Design review of a nanobody against an HTH crp-type domain-containing protein

Target, an HTH crp-type domain-containing protein: MDLRENALKVLEDSKLIEDLKTFSPTNVFPSEHSILENRDYIRYLPFLLSGTVKVIGEDDNGNEILLYYIYPGETCIMSVLGALNDERSKVRAVVDETAEIMMIPVEKTQYLVTRYPSWSAFIFRLYHKRFEELLKMVNSIAFTKVDHRLEELLKSKSRHANSPELNVTHKQLADELGTAREVVSRLLKQMEKEGKLELGRNRIVLKK

Starting nanobody, numbered sequentially along the chain: EVQLVESGGGLVQAGGSLRLSCVASGITFSDDTLAWYRQPPGNERDWVATIDGDKKVYADSVKGRFTVSRDNAKNTLYLQMNSLEPEDTATYYCWDFKGFIWGQGTLVTVSS

Structure prediction before any mutation:
Amino acid sequence: MDLRENALKVLEDSKLIEDLKTFSPTNVFPSEHSILENRDYIRYLPFLLSGTVKVIGEDDNGNEILLYYIYPGETCIMSVLGALNDERSKVRAVVDETAEIMMIPVEKTQYLVTRYPSWSAFIFRLYHKRFEELLKMVNSIAFTKVDHRLEELLKSKSRHANSPELNVTHKQLADELGTAREVVSRLLKQMEKEGKLELGRNRIVLKK
Amino acid sequence: EVQLVESGGGLVQAGGSLRLSCVASGITFSDDTLAWYRQPPGNERDWVATIDGDKKVYADSVKGRFTVSRDNAKNTLYLQMNSLEPEDTATYYCWDFKGFIWGQGTLVTVSS
């Protein structure tokens, strides 16, 4: 049993899964591979089977901010919208951990919506999840100081990795929080002093 | 018109080696992610290896035996296959990520 089959089970429809496998090739991409660049036309919807993918927005000044992660069993909702509207991408999608991705051709999206209520249900559940994540991000930026946002980010990463051990850098965390690396490093040292975590080389281990 | 053409397949005994080539026309490989796939007789097409810049990833079944590489000046993708096993018998396909396009395939048969 591999993680690939677990990821596909979220679709809850074996006929849908069989169809997807028939016309969607699977590829493994190394970390830092760009799945989608800003202003690219979308040719496929990435369905993540294993690994992680970052979705990154860009402001008018060229500053980048993490919008959300894509985890196994999810697809890129912005790709779905772009494909339906024949629009260029407004985000970048980049592999964070080496990722196995089933690449669903965009020309199949209308077929999937028409034929499989399970596909539509999956897409709506994913939209709901992304909307809730966006609301949490807005609330965090508007109402919560950086120290609290860092704690929530670490807990979220630990929950999704199903591990208290995180292989992340201080720079990565700072970029994701929209703050300076020095701020993150200081906060992490304070959390370690408080017994909330242990710091290592490119490694953070959460404690109770 | 974009076209990918694989070559270098053939019959080889177990333990042997082959080198496959994939030449592109109508596109330039230099900024692209490329992959090899294979389709064993009567089975589905399976991923074998991906090259993205200087990063390479391999399926567990071929790791240590196969090496993917490219020559951007010749617009060519390579797959070096060593220590071949009968289970490696398949039609091998080249794949281009940005173009979302396949080659026509080259047959590799590993006997014994």
């Amino acid at each position: 049993m591999d993680l690939r089959e677990n990821a596909l089970k979220v679709l809850e429809d074996s006929k849908l899964i069989e169809d997807l496998k028939t016309f969607s090739p699977t590829n493994v991409f190394p970390s830092e591979h760009s799945i989608l660049e800003n202003r690219d036309y979308i040719r496929y919807l990435p369905f993540l089977l294993s690994g992680t993918v970052k979705v990154i927005g860009e402001d008018d000044n060229g500053n980048e901010i993490l919008l959300y992660y894509i985890y196994p069993g999810e697809t890129c909702i912005m790709s779905v919208l772009g494909a339906l509207n024949d629009e260029r991408s407004k985000v970048r999608a980049v592999v964070d951990e080496t990722a196995e991705i089933m690449m669903i051709p965009v020309e199949k999206t209308q077929y999937l919506v028409t034929r499989y209520p399970s596909w539509s249900a999956f897409i709506f559940r994913l939209y709901h999840k992304r909307f809730e994540e966006l609301l949490k991000m807005v609330n965090s930026i508007a109402f919560t100081k950086v120290d609290h946002r860092l704690e929530e980010l670490l807990k979220s990463k630990s929950r999704h990795a199903n591990s208290p051990e995180l292989n992340v850098t201080h720079k990565q965390l700072a970029d994701e929080l929209g703050t300076a690396r020095e701020v993150v490093s200081r906060l992490l040292k304070q959390m370690e002093k408080e017994g909330k975590l242990e710091l290592g080389r490119n490694r953070i281990v959460l404690k109770k | 018109e974009v076209q990918l053409v694989e070559s270098g397949g053939g019959l080889v005994q177990a333990g042997g080696s082959l080198r496959l080539s994939c030449v592109a026309s109508g596109i330039t490989f230099s900024d692209d992610t490329l992959a090899w796939y294979r389709q064993p007789p009567g089975n589905e097409r399976d991923w074998v290896a991906t090259i993205d810049g200087d990063k390479k990833v391999y399926a567990d079944s071929v790791k240590g035996r196969f090496t993917v590489s490219r020559d951007n000046a010749k617009n060519t993708l390579y797959l070096q296959m060593n220590s071949l096993e009968p289970e490696d018998t398949a039609t091998y396909y080249c794949w281009d990520f940005k173009g979302f396009i396949w080659g026509q395939g080259t047959l590799v048969t590993v006997s014994s």

All structures and binding outcomes here are computed predictions, not measurements.

Variant 1. Looking at Phe100 to Ser in the binder's CDR3, the predicted binding verdict was favorable. The ring had rested on the target's Pro25, Tyr44, Met103 and Pro105, whereas serine touched only Arg43 and Tyr44. Binder Phe97 also lost contact with Tyr44. A small polar residue is plausible beside an arginine, but the reduced packing did not explain the gain. This variant became the incumbent.

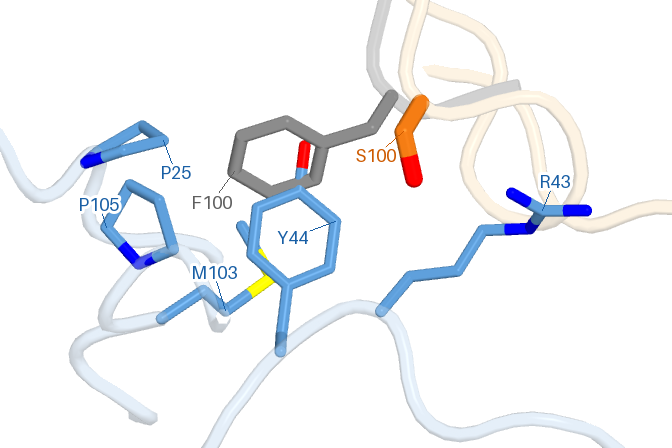
Binder Phe100 to Ser, with the old side chain in gray, the new one in orange, and target Pro25, Arg43, Tyr44, Met103 and Pro105 in blue. Here and below, any dashes link polar atoms that lie close in one sampled model; some don't hold up in repeat predictions, and the text doesn't count them.

Variant 2. It seemed that Thr33 to Leu in CDR1, together with Phe97 to Glu in CDR3, left predicted affinity higher. Leucine kept threonine's packing against target Phe29 and His33 but could not keep its hydrogen bond to His33. Glutamate gave up the ring's contacts with target Ile35 and Met103, stayed against Phe29 and His33, and hydrogen-bonded to His33 and Tyr44. A carboxylate suits those two polar rings, which may account for the gain, though neither edit was tested alone. Both were carried forward.

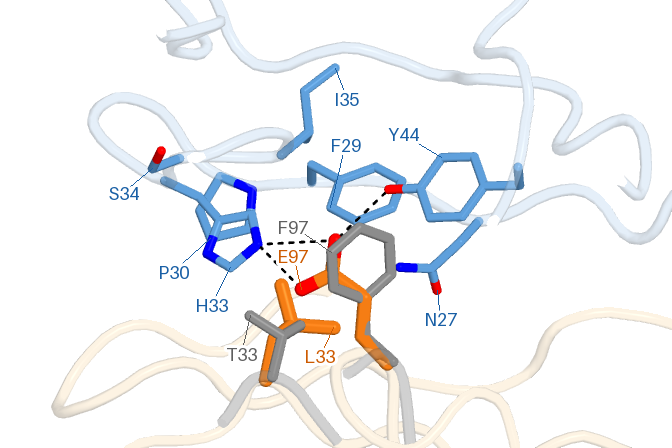
Binder Thr33 to Leu and Phe97 to Glu, near target Phe29, His33, Ile35 and Tyr44.

Variant 3. The edits were Leu33 to Thr and Ala35 to Asp in CDR1, with Val57 to Leu in CDR2, and the predicted hold on the target was far looser. The complex could not be modeled reliably, so there were no new contacts to read. Binder Ala35 had only grazed target Asn27, and a charge may have been hard to accommodate there, but the other edits could also have contributed. The incumbent stayed.

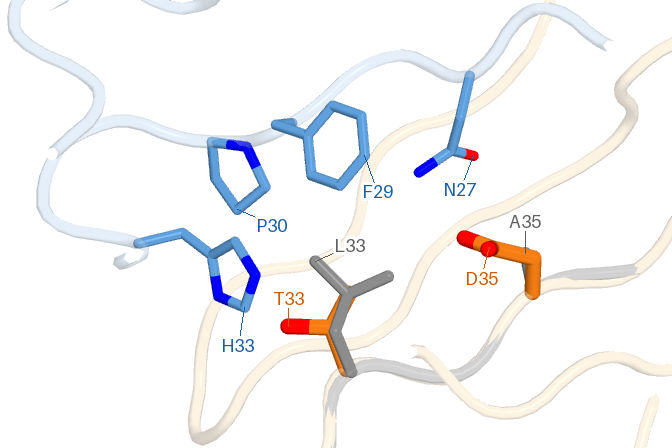
Binder Leu33 to Thr and Ala35 to Asp, overlaid on the earlier design's pose, near target Asn27, Phe29, Pro30 and His33.

Variant 4. I'd call Ser100 to Phe about neutral for predicted binding. The restored ring exchanged serine's contact with target Arg43 for packing on Tyr44 and Met103. Serine had been preferred while binder position 97 was phenylalanine, but with glutamate there the two were comparable, suggesting that the value of position 100 depended on the rest of the binder. The incumbent kept serine.

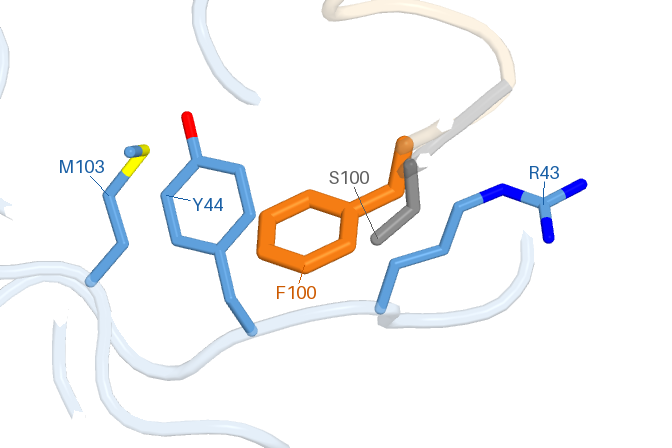
Binder Ser100 to Phe, near target Arg43, Tyr44 and Met103.

Variant 5. Computed binding for Leu34 to Val with Ser100 to Phe was essentially unaltered. Neither side chain at CDR1 position 34 made lasting contact with the target. Phe100 touched target Tyr44 and Met103 while retaining the Arg43 contact. Since the ring alone had been neutral, the smaller residue at 34 appeared to be tolerated. Neither edit was kept.

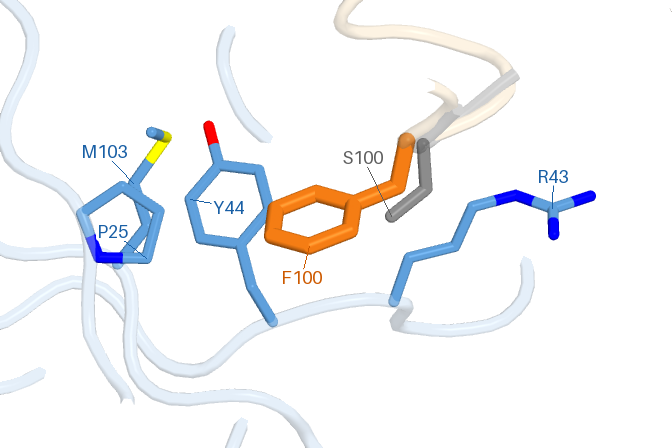
Binder Ser100 to Phe, near target Pro25, Arg43, Tyr44 and Met103.

Variant 6. Under Ala35 to Pro and the CDR3 edit Gly99 to Asp, predicted affinity moved sharply downward. The original residues had only brushed target Asn27 and Arg43, respectively, and the variant had no dependable binding geometry. Proline restricts the backbone and replacing glycine removes flexibility, so either edit might have distorted the binder. The incumbent was unchanged.

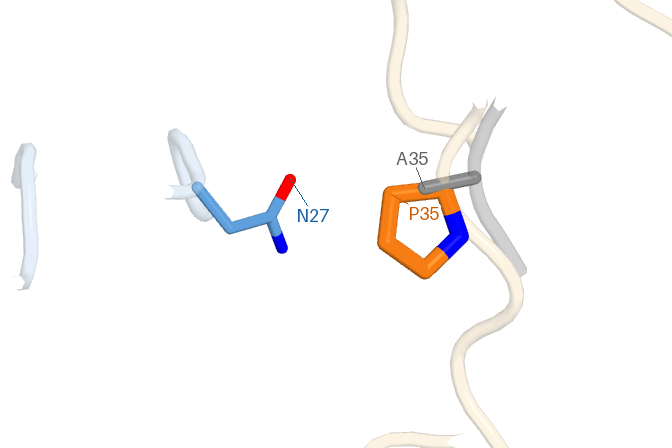
Binder Ala35 to Pro, beside target Asn27.

Variant 7. Looking at Glu97 to Met with Ser100 to Phe, the predicted verdict was strongly unfavorable. Methionine lay against target Phe29, His33 and Tyr44 but made neither of glutamate's hydrogen bonds. Phe100 spread over target Pro25, Tyr44, Met103 and Pro105, and binder Lys55 lost its hydrogen bond to target Ser31. Because Phe100 alone had been neutral, the likeliest cause was losing the carboxylate, for which extra nonpolar packing apparently did not compensate. Glu97 remained in the incumbent.

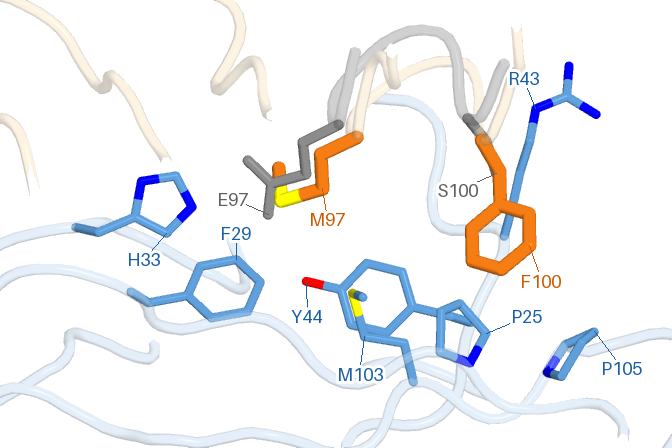
Binder Glu97 to Met and Ser100 to Phe, near target Pro25, Phe29, His33, Tyr44, Met103 and Pro105.

Variant 8. Leu33 to Val, paired with Asp52 to Ser in CDR2, seemed to leave predicted affinity much lower. Valine still met target Phe29 and His33. Serine kept aspartate's contact with target Pro30 and its hydrogen bond to His33, but no longer packed against the histidine, and neither did binder Glu97. Shorter side chains and one fewer carboxylate may have left His33 less well enclosed, although the edits could not be separated. Both were dropped.

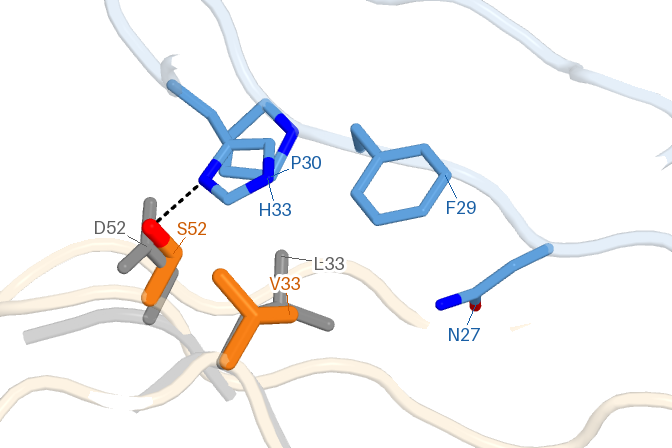
Binder Leu33 to Val and Asp52 to Ser, near target Asn27, Phe29, Pro30 and His33.

Variant 9. The edits were Ala35 to Ile, Val57 to Ile and Ser100 to Asp, and the modeled grip was much looser. Each gained contact with the target: Ile35 pressed on Asn27, Ile57 reached Pro30 as well as Val28, and Asp100 hydrogen-bonded to Tyr44 while staying against Arg43. In the binder's framework, however, Tyr37 shifted from target Thr26 to Asn27, losing its bond to the Thr26 backbone, and Trp47 lost its bond to Asn27. Bulk at position 35 may have disturbed this network. The incumbent stood.

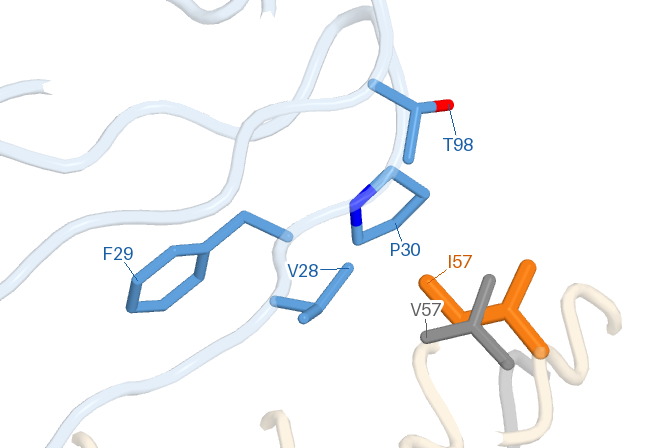
Binder Val57 to Ile, near target Val28, Phe29, Pro30 and Thr98.

Variant 10. I'd call Thr50 to Val with Asp52 to Asn, both in CDR2, a heavy loser for predicted binding. No trustworthy complex emerged. Thr50 had hydrogen-bonded to target Asn27 and the Val28 backbone, which valine's side chain cannot do despite its similar shape. Asparagine removed the charge that had faced target His33. Either loss could have been responsible, and neither edit was retained.

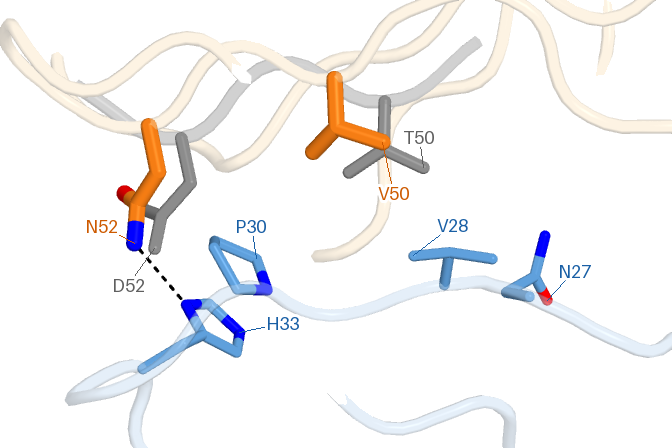
Binder Thr50 to Val and Asp52 to Asn, near target Asn27, Val28, Pro30 and His33.

Variant 11. Computed binding for Leu33 to Pro, Thr50 to Tyr and Glu97 to Gly was far weaker. The binder's placement was too uncertain to assign contacts. The edits constrained CDR1, put a large ring where a small hydroxyl had met target Asn27, and removed the side chain bonded to target His33 and Tyr44. With so much altered, no single cause could be identified, and the incumbent stayed.

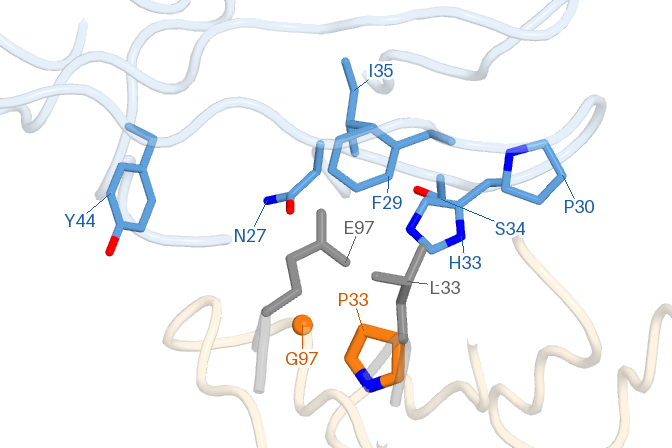
Binder Glu97 to Gly and Leu33 to Pro, near target Asn27, Phe29, His33 and Tyr44.

Variant 12. Under Leu33 to Phe, Val57 to Leu and Gly99 to Pro, modeled affinity fell steeply. Phe33 added target Asn27 to leucine's contacts, Leu57 added Pro30, and Pro99 still only skimmed Arg43. Binder Tyr37 and Lys98 gained hydrogen bonds, but CDR2 loosened: Thr50 lost its bond to the target's Val28 backbone, Asp52 its packing on His33, and Lys55 its bond to Ser31. The larger ring or stiffer CDR3 may have shifted the fit. None of the edits was kept.

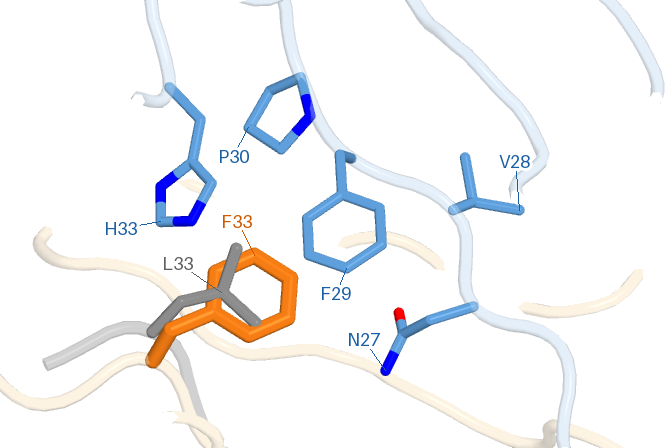
Binder Leu33 to Phe, near target Asn27, Val28, Phe29, Pro30 and His33.

Variant 13. Looking at Phe29 to Ile in the binder's CDR1, the predicted verdict was neutral. Neither residue made sustained contact with the target, consistent with the small effect. Binder Tyr37 gained a hydrogen bond to target Asn27, while the backbone of binder Lys98 lost one to Arg43. The incumbent kept phenylalanine.

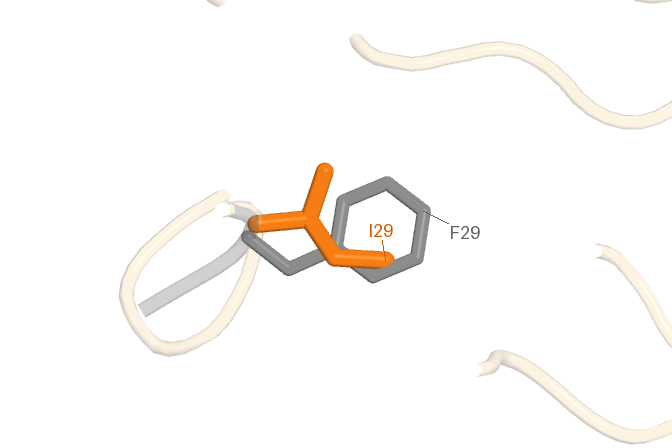
Binder Phe29 to Ile, with no target residue near enough to draw.

Variant 14. It appeared that Val57 to Phe, with Trp95 to Phe and Ser100 to Phe in CDR3, left predicted affinity higher. Valine had touched only target Val28, whereas Phe57 also covered Pro30 and Thr98. Phe95 preserved tryptophan's contact with target Met103, and Phe100 left Arg43 for Pro25, Tyr44, Met103 and Pro105. Binder Tyr37 gained a bond to target Asn27, while Thr50 lost its bond to the Val28 backbone. Phe100 alone had been neutral, so the broader reach at 57 or the smaller ring at 95 may have helped, perhaps in concert with it. All three entered the incumbent.

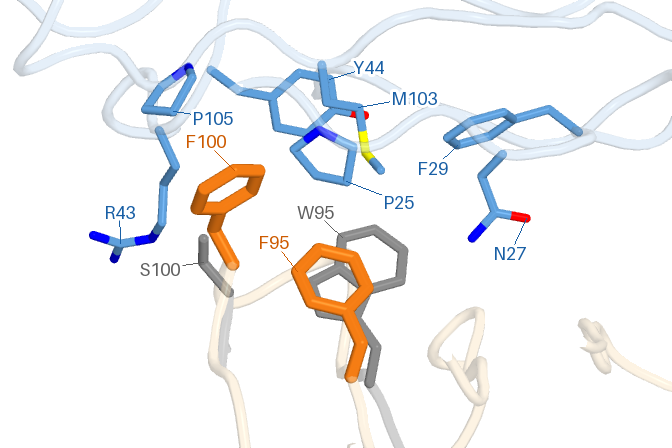
Binder Ser100 to Phe and Trp95 to Phe, near target Pro25, Arg43, Tyr44, Met103 and Pro105.

Variant 15. The edit was Ala35 to Ser, and the predicted hold was far looser. One added hydroxyl, at a position only glancing off target Asn27, left no credible model of the complex. That slight contact did not explain so large an effect. Since variants carrying aspartate, proline or isoleucine here had also fared badly, the space may admit little beyond a methyl group. Alanine stayed.

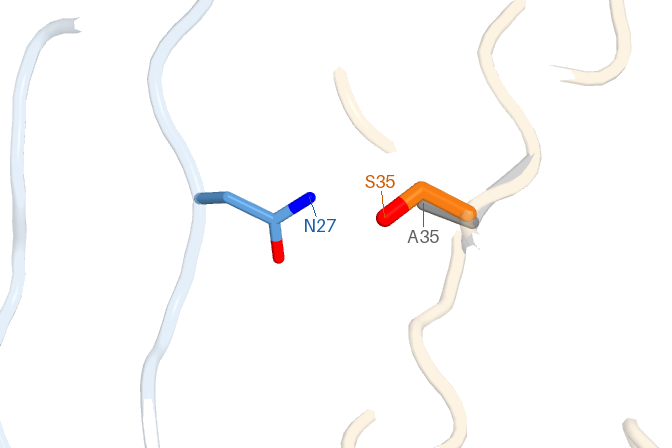
Binder Ala35 to Ser, overlaid on the earlier design's pose, beside target Asn27.

The best design overall was variant 14, with a confidently modeled interface and far better predicted binding than the start. It carried Thr33 to Leu, Val57 to Phe, Trp95 to Phe and Phe97 to Glu, with position 100 back at its original phenylalanine.

Final sequence: EVQLVESGGGLVQAGGSLRLSCVASGITFSDDLLAWYRQPPGNERDWVATIDGDKKFYADSVKGRFTVSRDNAKNTLYLQMNSLEPEDTATYYCFDEKGFIWGQGTLVTVSS

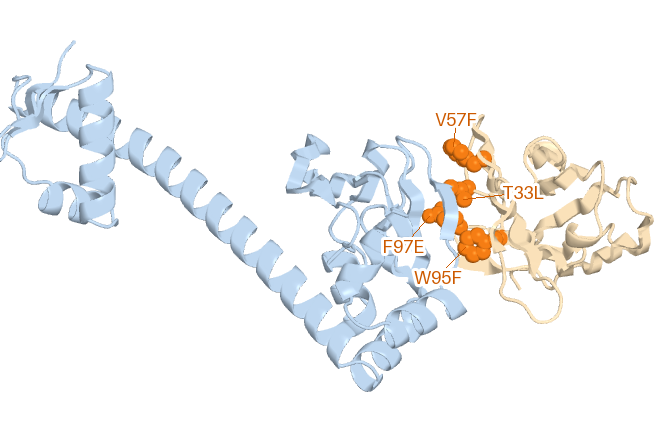
The final complex, with the target in pale blue, the binder in pale orange and side chains that differ from the start as orange spheres.

For this target, the predictions favored two polar anchors surrounded by nonpolar packing. At the target's Thr26 to Val28 strand, binder Tyr37, Trp47 and Thr50 supplied hydrogen bonds centered on Asn27, with a small alanine at 35 alongside. At the target's His33 loop, they favored carboxylates at binder positions 52 and 97, the latter also bonding to Tyr44, with Leu33 packed against Phe29 and His33.

Around these anchors, the favored design placed binder Phe57 over target Val28, Pro30 and Thr98, Phe95 on Met103, and Phe100 on the Pro25, Tyr44, Met103 and Pro105 patch, though serine also served at 100. Edits at binder positions 29 and 34, away from the target, offered nothing. The predictions argued most directly against replacing Ala35, and next against losing Glu97. Variants altering Thr50, Asp52 or Gly99 also fared badly, always alongside other edits. Extra packing was not favored when it came at the expense of the polar anchors.